User: The target is the DNA/RNA-binding protein Alba from Nitrososphaerota: MILELNLSQKHLQSKETKSSKSPEERDVIFVGTKPIMTYVSATLTQLSTRPTVTIKARGKRITQAVDVSQMIVKRMDSVGYVISDVRISSDSLTSQDGKQRNVSTMEIDISKE

The starting antibody Fv is: VH: QVQLVQSGAEVKKPGSSVKVSCKASGGIFAVFHISWVRQAPGQGLEWMGWINPFNGKTNYAQKFQGRVIITADESSNTAYMELNSLKSEDTAVYYCAKIDVYVEDEDDSRVWVLIDIWGQGTMVTVSS VL: DIVLTQTPLSLPVSLGDQASISCRSSQSLLFSDGNNALHWYLQKPGQSPKLLIYKASDRESGVPDRFSGSGSGTDFTLKISRVEAEDLGVYFCSQSLGEYPVTFGAGTKLELK

Co-folded model of the target and the binder:
């Protein structure tokens, strides 16, 4: 958490000095309702150009996020991809019915050793 | 950087088969969908099908269903396209190409693909 | 299947001219975030196609500023502000919505008068 905050601040300062609008430099893949291979392929596409990619999920999709991460590291063992961090939390979200509820969240970082 | 190198030109008779190879280098073969696209002389581009080497799954254009077989060999980083029962209308340049897959937000309604790297093409001539 | 209709099919020009090529889609290619799954390729004589523009308006790395893409939904335009000899060839639009087959327009041949 603290390390991530420091990196975010340094990143923001760098963006401010460049004057150009930051594009969607997202290295996060949020797992949704598509077939699991869609998220595997998208994660691998991002890994081809990024040192680390984060797989993110809420609630019942956490199982799928774990499955995506495991498929990648097992299938790509010879390439050296590893799970480098796992972060879990519980967020308070407003559902479509207007009710507040807690939702489990998970973030899984994949990096090349 | 990824490069795709295809096998050389072929001359075939009607009713025969052709198998074109596409060797990938400079990247991780299993991560790419490999697409096959052909172009008849003076004509546009026609998608034939793709393979995902990660799991071996294929998808073929309806026009080629039953005549095309796309395979991948991970040990050699090579994809293959075999087209059977050749006709003169199959005379074309055959390209392999790399497909990337993108998911851009949490509702996953924004899944899209991009062809960014193409092989040099393989001329296949079908003549009697 | 999504049909892409390009006009014109042949575009004779002189060097230094402005050129404009149209691509019309049978279905909307617009995502809810404002991005479009429409791409432009140039095939120079004797070469394989190369990507010029993706998401309707984003230039691929190394593509000169004289190329610009615009449009949204079903109607898209590629413009070349000052045609150079290296720009001659056949321009294809392409769509690539998710798991659907990639399809191409018939092409526009940019050629000298």
């Amino acid at each position: 958490m603290i390390l991530e905050l420091n990196l975010s601040q340094k990143h923001l300062q760098s963006k401010e000095t460049k004057s150009s609008k930051s594009p969607e430099e997202r290295d996060v893949i949020f797992v949704g309702t598509k077939p699991i291979m869609t998220y595997v392929s998208a994660t691998l596409t991002q890994l081809s150009t990024r040192p680390t990619v984060t797989i993110k999920a809420r609630g019942k999709r956490i199982t799928q996020a774990v499955d995506v991460s495991q498929m990648i590291v097992k299938r790509m063992d010879s390439v050296g991809y590893v799970i480098s961090d796992v972060r879990i939390s519980s967020d308070s979200l407003t559902s479509q019915d207007g009710k507040q509820r807690n939702v489990s969240t998970m973030e899984i970082d994949i990096s090349k050793e | 950087q990824v490069q795709l190198v295809q096998s050389g030109a072929e001359v075939k008779k009607p009713g025969s088969s052709v198998k074109v190879s596409c060797k990938a280098s400079g990247g991780i073969f299993a991560v790419f969908h490999i697409s096959w696209v052909r172009q008849a002389p003076g004509q546009g581009l026609e998608w034939m099908g793709w393979i995902n080497p990660f799991n071996g799954k294929t998808n073929y254009a309806q026009k080629f269903q039953g005549r095309v077989i796309i395979t991948a060999d991970e040990s050699s980083n090579t994809a293959y396209m075999e087209l059977n029962s050749l006709k003169s209308e199959d005379t074309a340049v055959y390209y392999c190409a790399k497909i990337d897959v993108y998911v851009e937000d949490e509702d996953d309604s924004r899944v899209w693909v991009l062809i960014d790297i193409w092989g040099q093409g393989t001329m296949v001539t079908v003549s009697s | 299947d999504i049909v892409l209709t390009q006009t014109p099919l042949s575009l004779p020009v002189s060097l230094g001219d402005q050129a404009s090529i149209s691509c019309r889609s049978s279905q909307s290619l617009l995502f809810s975030d404002g991005n479009n799954a429409l791409h432009w390729y140039l095939q120079k004589p004797g070469q394989s196609p190369k990507l010029l523009i993706y998401k309707a308006s984003d230039r691929e790395s190394g593509v000169p500023d004289r190329f610009s893409g615009s449009g949204s939904g079903t109607d898209f335009t590629l413009k070349i502000s000052r045609v150079e000899a290296e720009d001659l060839g056949v321009y294809f639009c392409s769509q690539s919505l998710g798991e659907y087959p990639v399809t191409f327009g018939a092409g526009t041949k940019l050629e000298l008068k």

Reply: All structures and binding effects discussed here are computed, not measured.

User: Numbering sequentially along the heavy (HC) and light (LC) chains, what do HC F54W and D108T do?

Reply: HC F54, in CDR-H2, lies against target M37, V40, L44, M71, R75 and M76; HC D108, in CDR-H3, grazes target K34. The modelled interaction gets weaker, so the starting design stays. Tryptophan keeps the same partners and threonine has none, while the pose shifts. The larger ring may fit this hydrophobic patch less well.

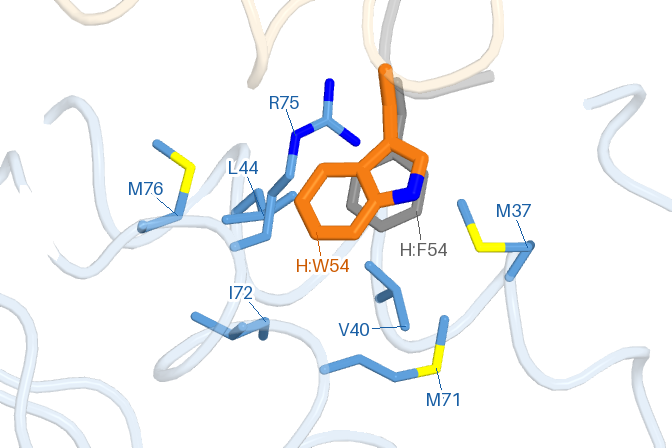
HC F54W near target M37, L44, R75 and M76, with the old binder overlaid on the new pose (old side chain gray, new orange, target blue). These views use one predicted model apiece and draw its polar contacts as dashes; the discussion ignores those that don't recur across predictions.

User: What about HC A30L with LC G98F?

Reply: HC A30, in CDR-H1, touches target M76; LC G98, in CDR-L3, has no steady partner. The pair is predicted to improve binding and becomes the best design so far. Leucine also reaches target R75, and the shifted pose brings HC H33 to target S41. The phenylalanine stays off the target, so leucine's longer reach is the likelier cause, though it isn't isolated.

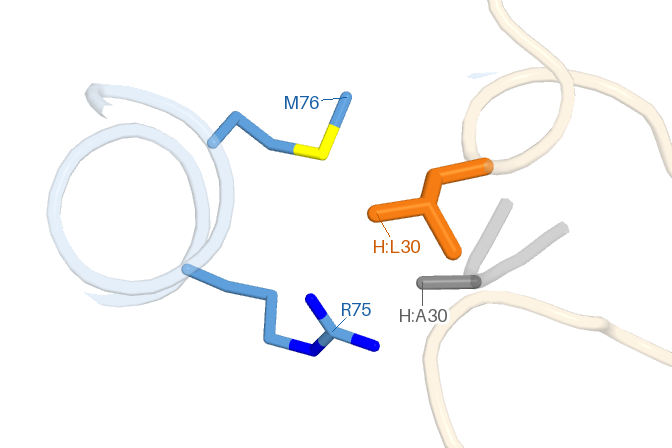
HC A30L beside target R75 and M76.

User: And adding HC D108N and LC Y54G?

Reply: HC D108 brushes target K34, and framework LC Y54 makes no lasting contact. Predicted binding is about unchanged, and neither mutation is kept. Asparagine hydrogen-bonds to target Y39 and the backbone of F30 and G32, without evident benefit.

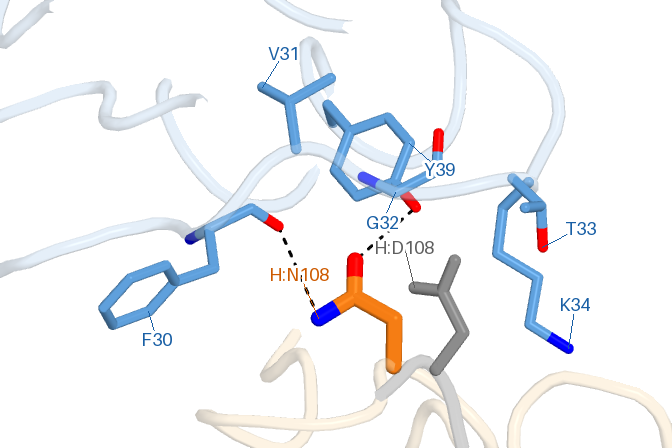
HC D108N near target F30, G32, K34 and Y39.

User: How do HC D100W, Y102S and V111Q fare?

Reply: In CDR-H3, HC D100 skims target T45, Q46 and S48, HC Y102 meets target R26 and Q46, and HC V111 rests on target K34 and T38. This design underperforms badly in silico. Tryptophan settles on target T45 and Q46, but serine loses R26 and glutamine loses K34. Lost packing and added bulk could both contribute.

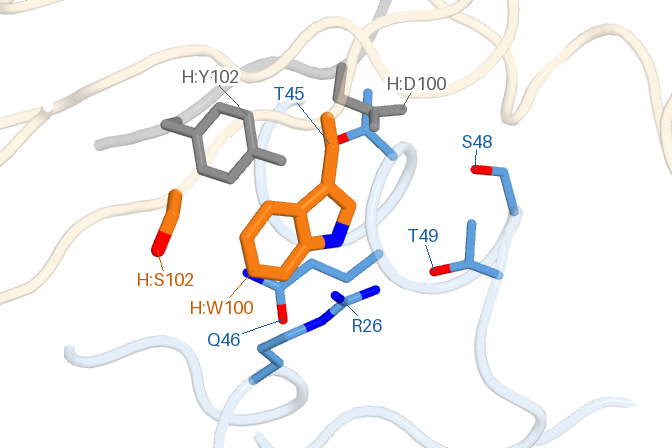
HC D100W and Y102S near target R26, T45 and Q46.

User: What happens with HC L30N, HC D105H and LC E99H?

Reply: HC L30 contacts target R75 and M76, HC D105 in CDR-H3 grazes target F30, and LC E99 in CDR-L3 forms a salt bridge with target K34. The modelled interaction gets much weaker. Asparagine retains only target M76, both histidines make glancing contacts, and the bridge disappears. Losing hydrophobic packing and a charge pair together may explain the drop.

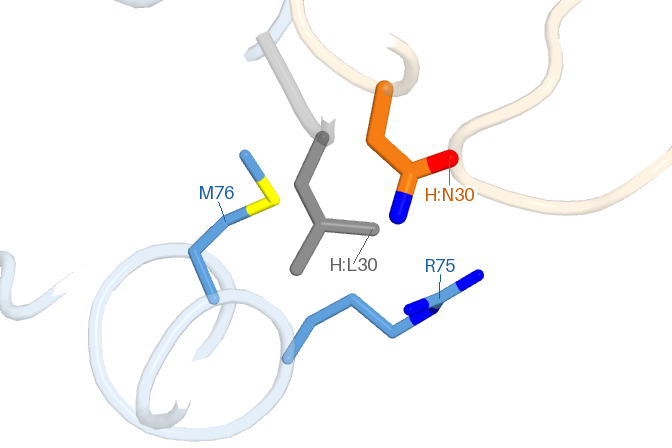
HC L30N beside target R75 and M76.

User: And HC L30W alone?

Reply: Replacing the leucine that lies on target R75 and M76 is predicted to impair binding, so it stays. Tryptophan touches both, but the pose moves and HC I28 leaves target Y81 and K112. The ring may be too bulky here.

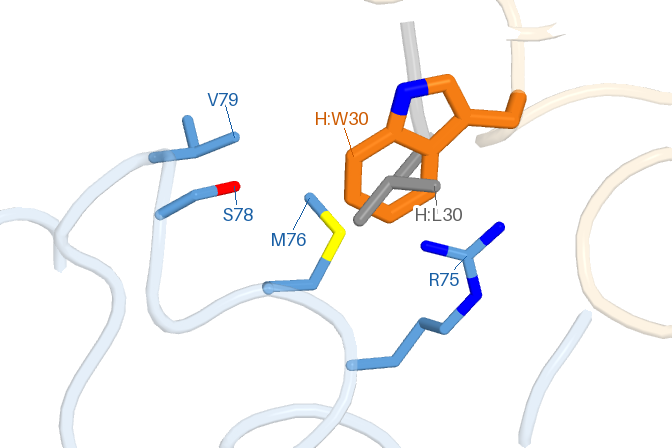
HC L30W near target R75, M76 and V79.

User: What does HC I99V do?

Reply: HC I99, in CDR-H3, only brushes target T45. The mutant outperforms the best design so far in silico and replaces it. Valine has no steady target contact, but the pose shifts, bringing HC F54 onto target M37 and M71 and HC D100 onto target T45. Removing a methyl group may act indirectly, letting the loops settle differently.

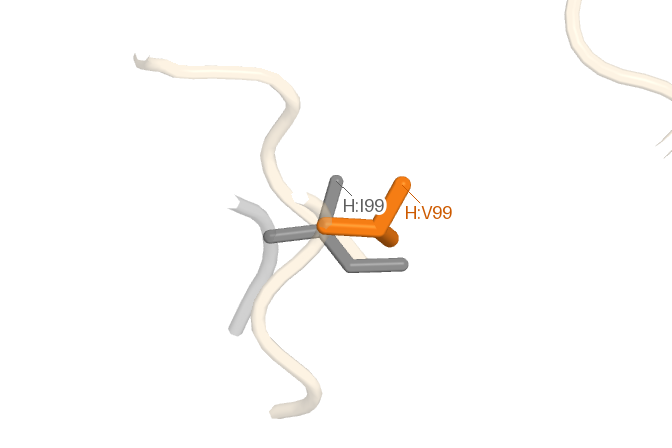
HC I99V, with no target residue close enough to draw.

User: What about HC V31I, D100L and E104V?

Reply: HC V31, in CDR-H1, touches target L44. In CDR-H3, HC D100 rests on target T45, and HC E104 skims target P23 and R26. The modelled interaction gets stronger, and all three carry forward. Isoleucine adds target S48, leucine keeps T45, and valine's backbone hydrogen-bonds to R26. Fuller packing and fewer carboxylates to desolvate are plausible reasons, but the mutations' shares can't be separated.

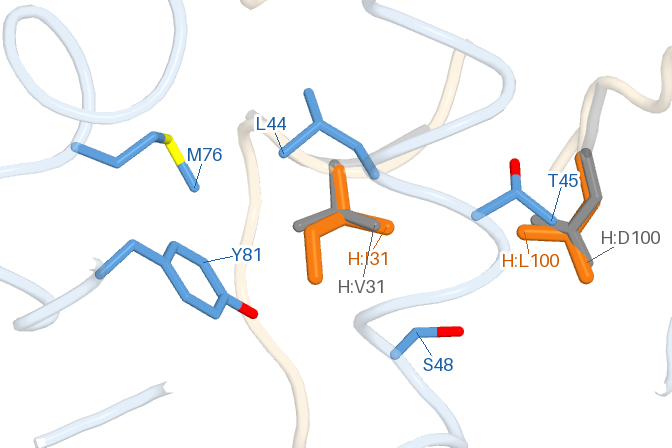
HC V31I and D100L near target L44, T45 and S48.

User: And HC N52F, HC S109D and LC E99D?

Reply: HC N52, in CDR-H2, lightly touches target M37 and S41; HC S109, in CDR-H3, grazes target K34; LC E99 now lacks a partner. The design roughly ties in silico and is set aside. Phenylalanine covers target M37, V40, S41 and L44, and both aspartates engage K34. Three other CDR-H3 residues lose that lysine, perhaps cancelling the gains.

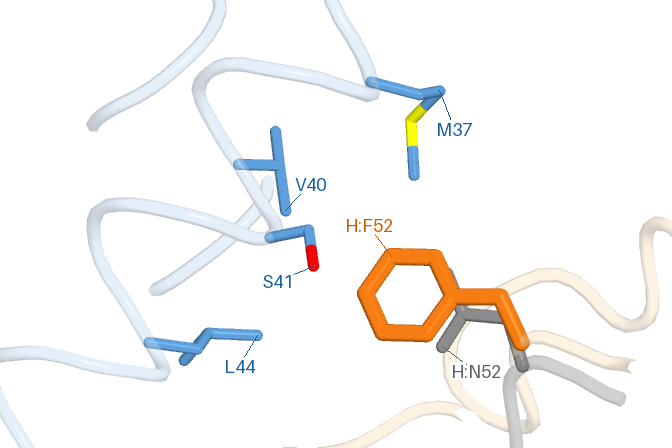
HC N52F beside target M37, V40, S41 and L44.

User: What if HC N52F comes with HC I28T and F32L?

Reply: HC N52 again skims target M37 and S41. In CDR-H1, HC I28 leans on target V79, while HC F32 has no stable contact. The combination is predicted to impair binding. HC F52 packs as before, leucine brushes target S48, and threonine trades target V79 for a hydrogen bond to Y81. Since HC N52F is tolerated in the previous design, the CDR-H1 mutations seem more likely responsible.

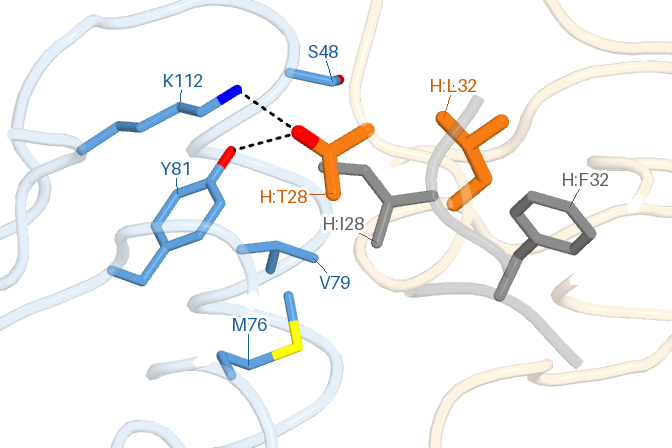
HC I28T and F32L near target S48, V79 and Y81.

User: How does HC L100I compare?

Reply: HC L100 sits against target T45. With its isomer, the design underperforms in silico. That contact survives, but HC Y102 and W112 lose target P23. Branching closer to the backbone may reshape the loop.

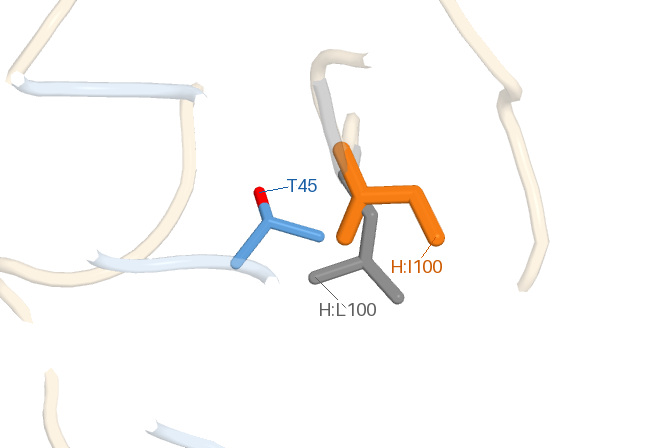
HC L100I beside target T45.

User: What about HC S109D with LC D33N?

Reply: HC S109 grazes target K34, and LC D33, in CDR-L1, forms a salt bridge with target R26. Predicted binding stays about level, so neither is adopted. The new aspartate only skims target K34, and asparagine gives up the bridge, suggesting that it contributes little.

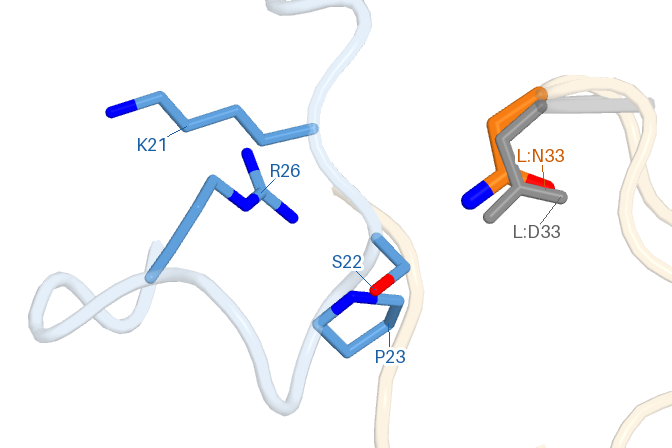
LC D33N near target S22, P23 and R26.

User: And HC F54N, E106L and S109E?

Reply: HC F54 fills the patch around target M37, L44 and M76. HC E106, in CDR-H3, touches target F30 and pairs with R58, while HC S109 brushes target K34. The modelled interaction gets weaker. Asparagine hydrogen-bonds to target R75 but packs only against M37, leucine loses R58, and glutamate adds a backbone bond to K34. Vacating the patch probably hurts, as may losing the salt bridge.

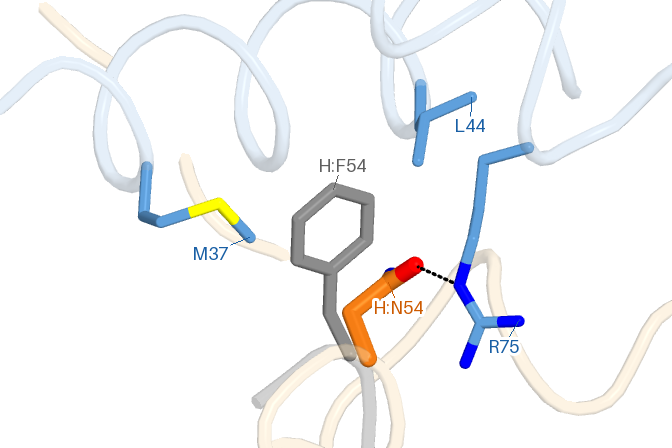
HC F54N near target M37, L44 and R75, with the old binder overlaid on the new pose.

User: What does LC E99D do by itself?

Reply: LC E99 has no steady partner, and shortening it makes no appreciable difference in silico. Aspartate stays off the target too, which likely explains the tie. Glutamate is retained.

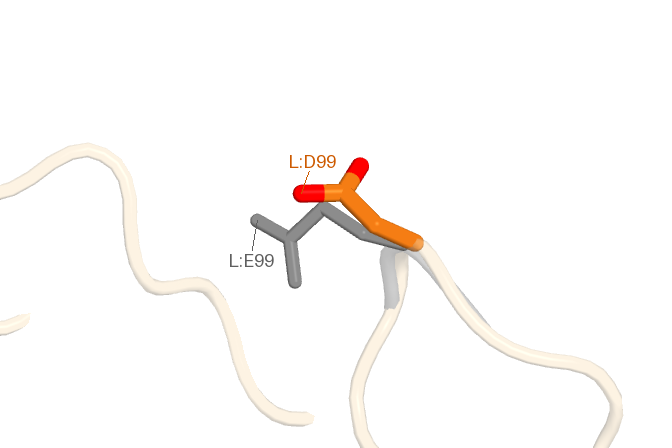
LC E99D, with no target residue near enough to show.

User: And LC D33N by itself?

Reply: LC D33 pairs with target R26. The modelled interaction holds about steady, and the mutation is left out. Asparagine makes no lasting contact, and some neighboring packing on target P23 and E24 goes, so this bridge appears dispensable.

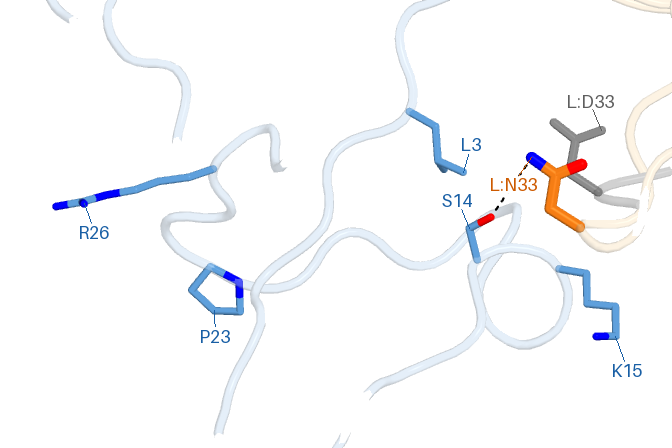
LC D33N near target K15, P23 and R26.

User: How about HC L30A, I31V and V104Y?

Reply: HC L30 touches target R75 and M76, HC I31 touches target L44 and S48, and HC V104 bonds through its backbone to target R26. These mutations are predicted to impair binding. The smaller side chains lose target R75 and S48, and tyrosine exchanges R26 for P23. This fits a benefit from fuller CDR-H1 packing, though the tyrosine may also matter.

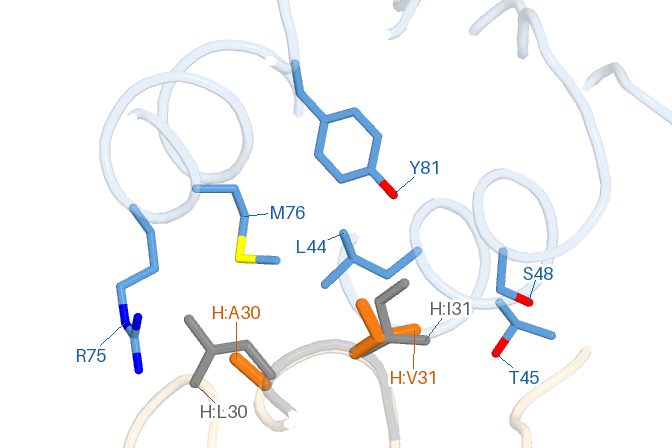
HC I31V and L30A near target L44, S48, R75 and M76.

User: And HC N52F with just HC S109D?

Reply: HC N52 grazes target M37 and S41, and HC S109 grazes target K34. The design performs about equally in silico and isn't kept. Phenylalanine again covers target M37, V40, S41 and L44. Aspartate gains a backbone bond to target K34 as HC V103 and D105 lose that residue, so the changes may offset each other.

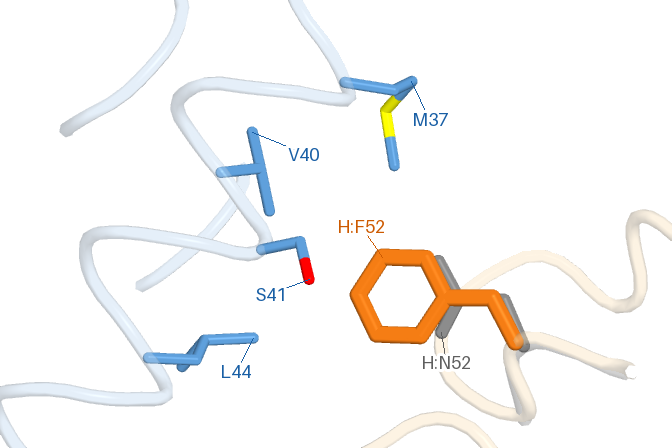
HC N52F near target M37, V40, S41 and L44.

User: Which design is best overall?

Reply: It carries HC A30L, V31I, I99V, D100L and E104V plus LC G98F, and is predicted to bind far better than the start: VH: QVQLVQSGAEVKKPGSSVKVSCKASGGIFLIFHISWVRQAPGQGLEWMGWINPFNGKTNYAQKFQGRVIITADESSNTAYMELNSLKSEDTAVYYCAKVLVYVVDEDDSRVWVLIDIWGQGTMVTVSS VL: DIVLTQTPLSLPVSLGDQASISCRSSQSLLFSDGNNALHWYLQKPGQSPKLLIYKASDRESGVPDRFSGSGSGTDFTLKISRVEAEDLGVYFCSQSLFEYPVTFGAGTKLELK

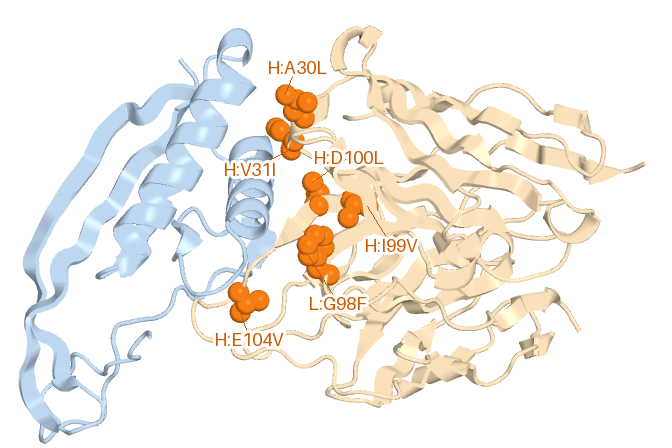
The final complex, with the target pale blue, the binder pale orange and side chains changed from the start as orange spheres.

User: What does this target want from a binder?

Reply: The predictions favor well-sized hydrophobic side chains against its helices: phenylalanine at HC 54 in the target's M37, L44 and M76 patch, leucine at HC 30 on target R75 and M76, isoleucines at HC 28 and 31, and leucine at HC 100 on target T45, with valine beside it at HC 99. CDR-H3 adds backbone hydrogen bonds to target R26, K34 and T45, while HC E74 and E106 pair with target R75 and R58, respectively.

They disfavor tryptophan at HC 30 and isoleucine at HC 100. Less certainly, because the mutations come in groups, they disfavor small or polar residues at HC 30 and tryptophan or asparagine at HC 54. Extra contacts from HC 52, 108 or 109 bring no clear predicted gain, so fit appears to matter more than simply touching more of the target.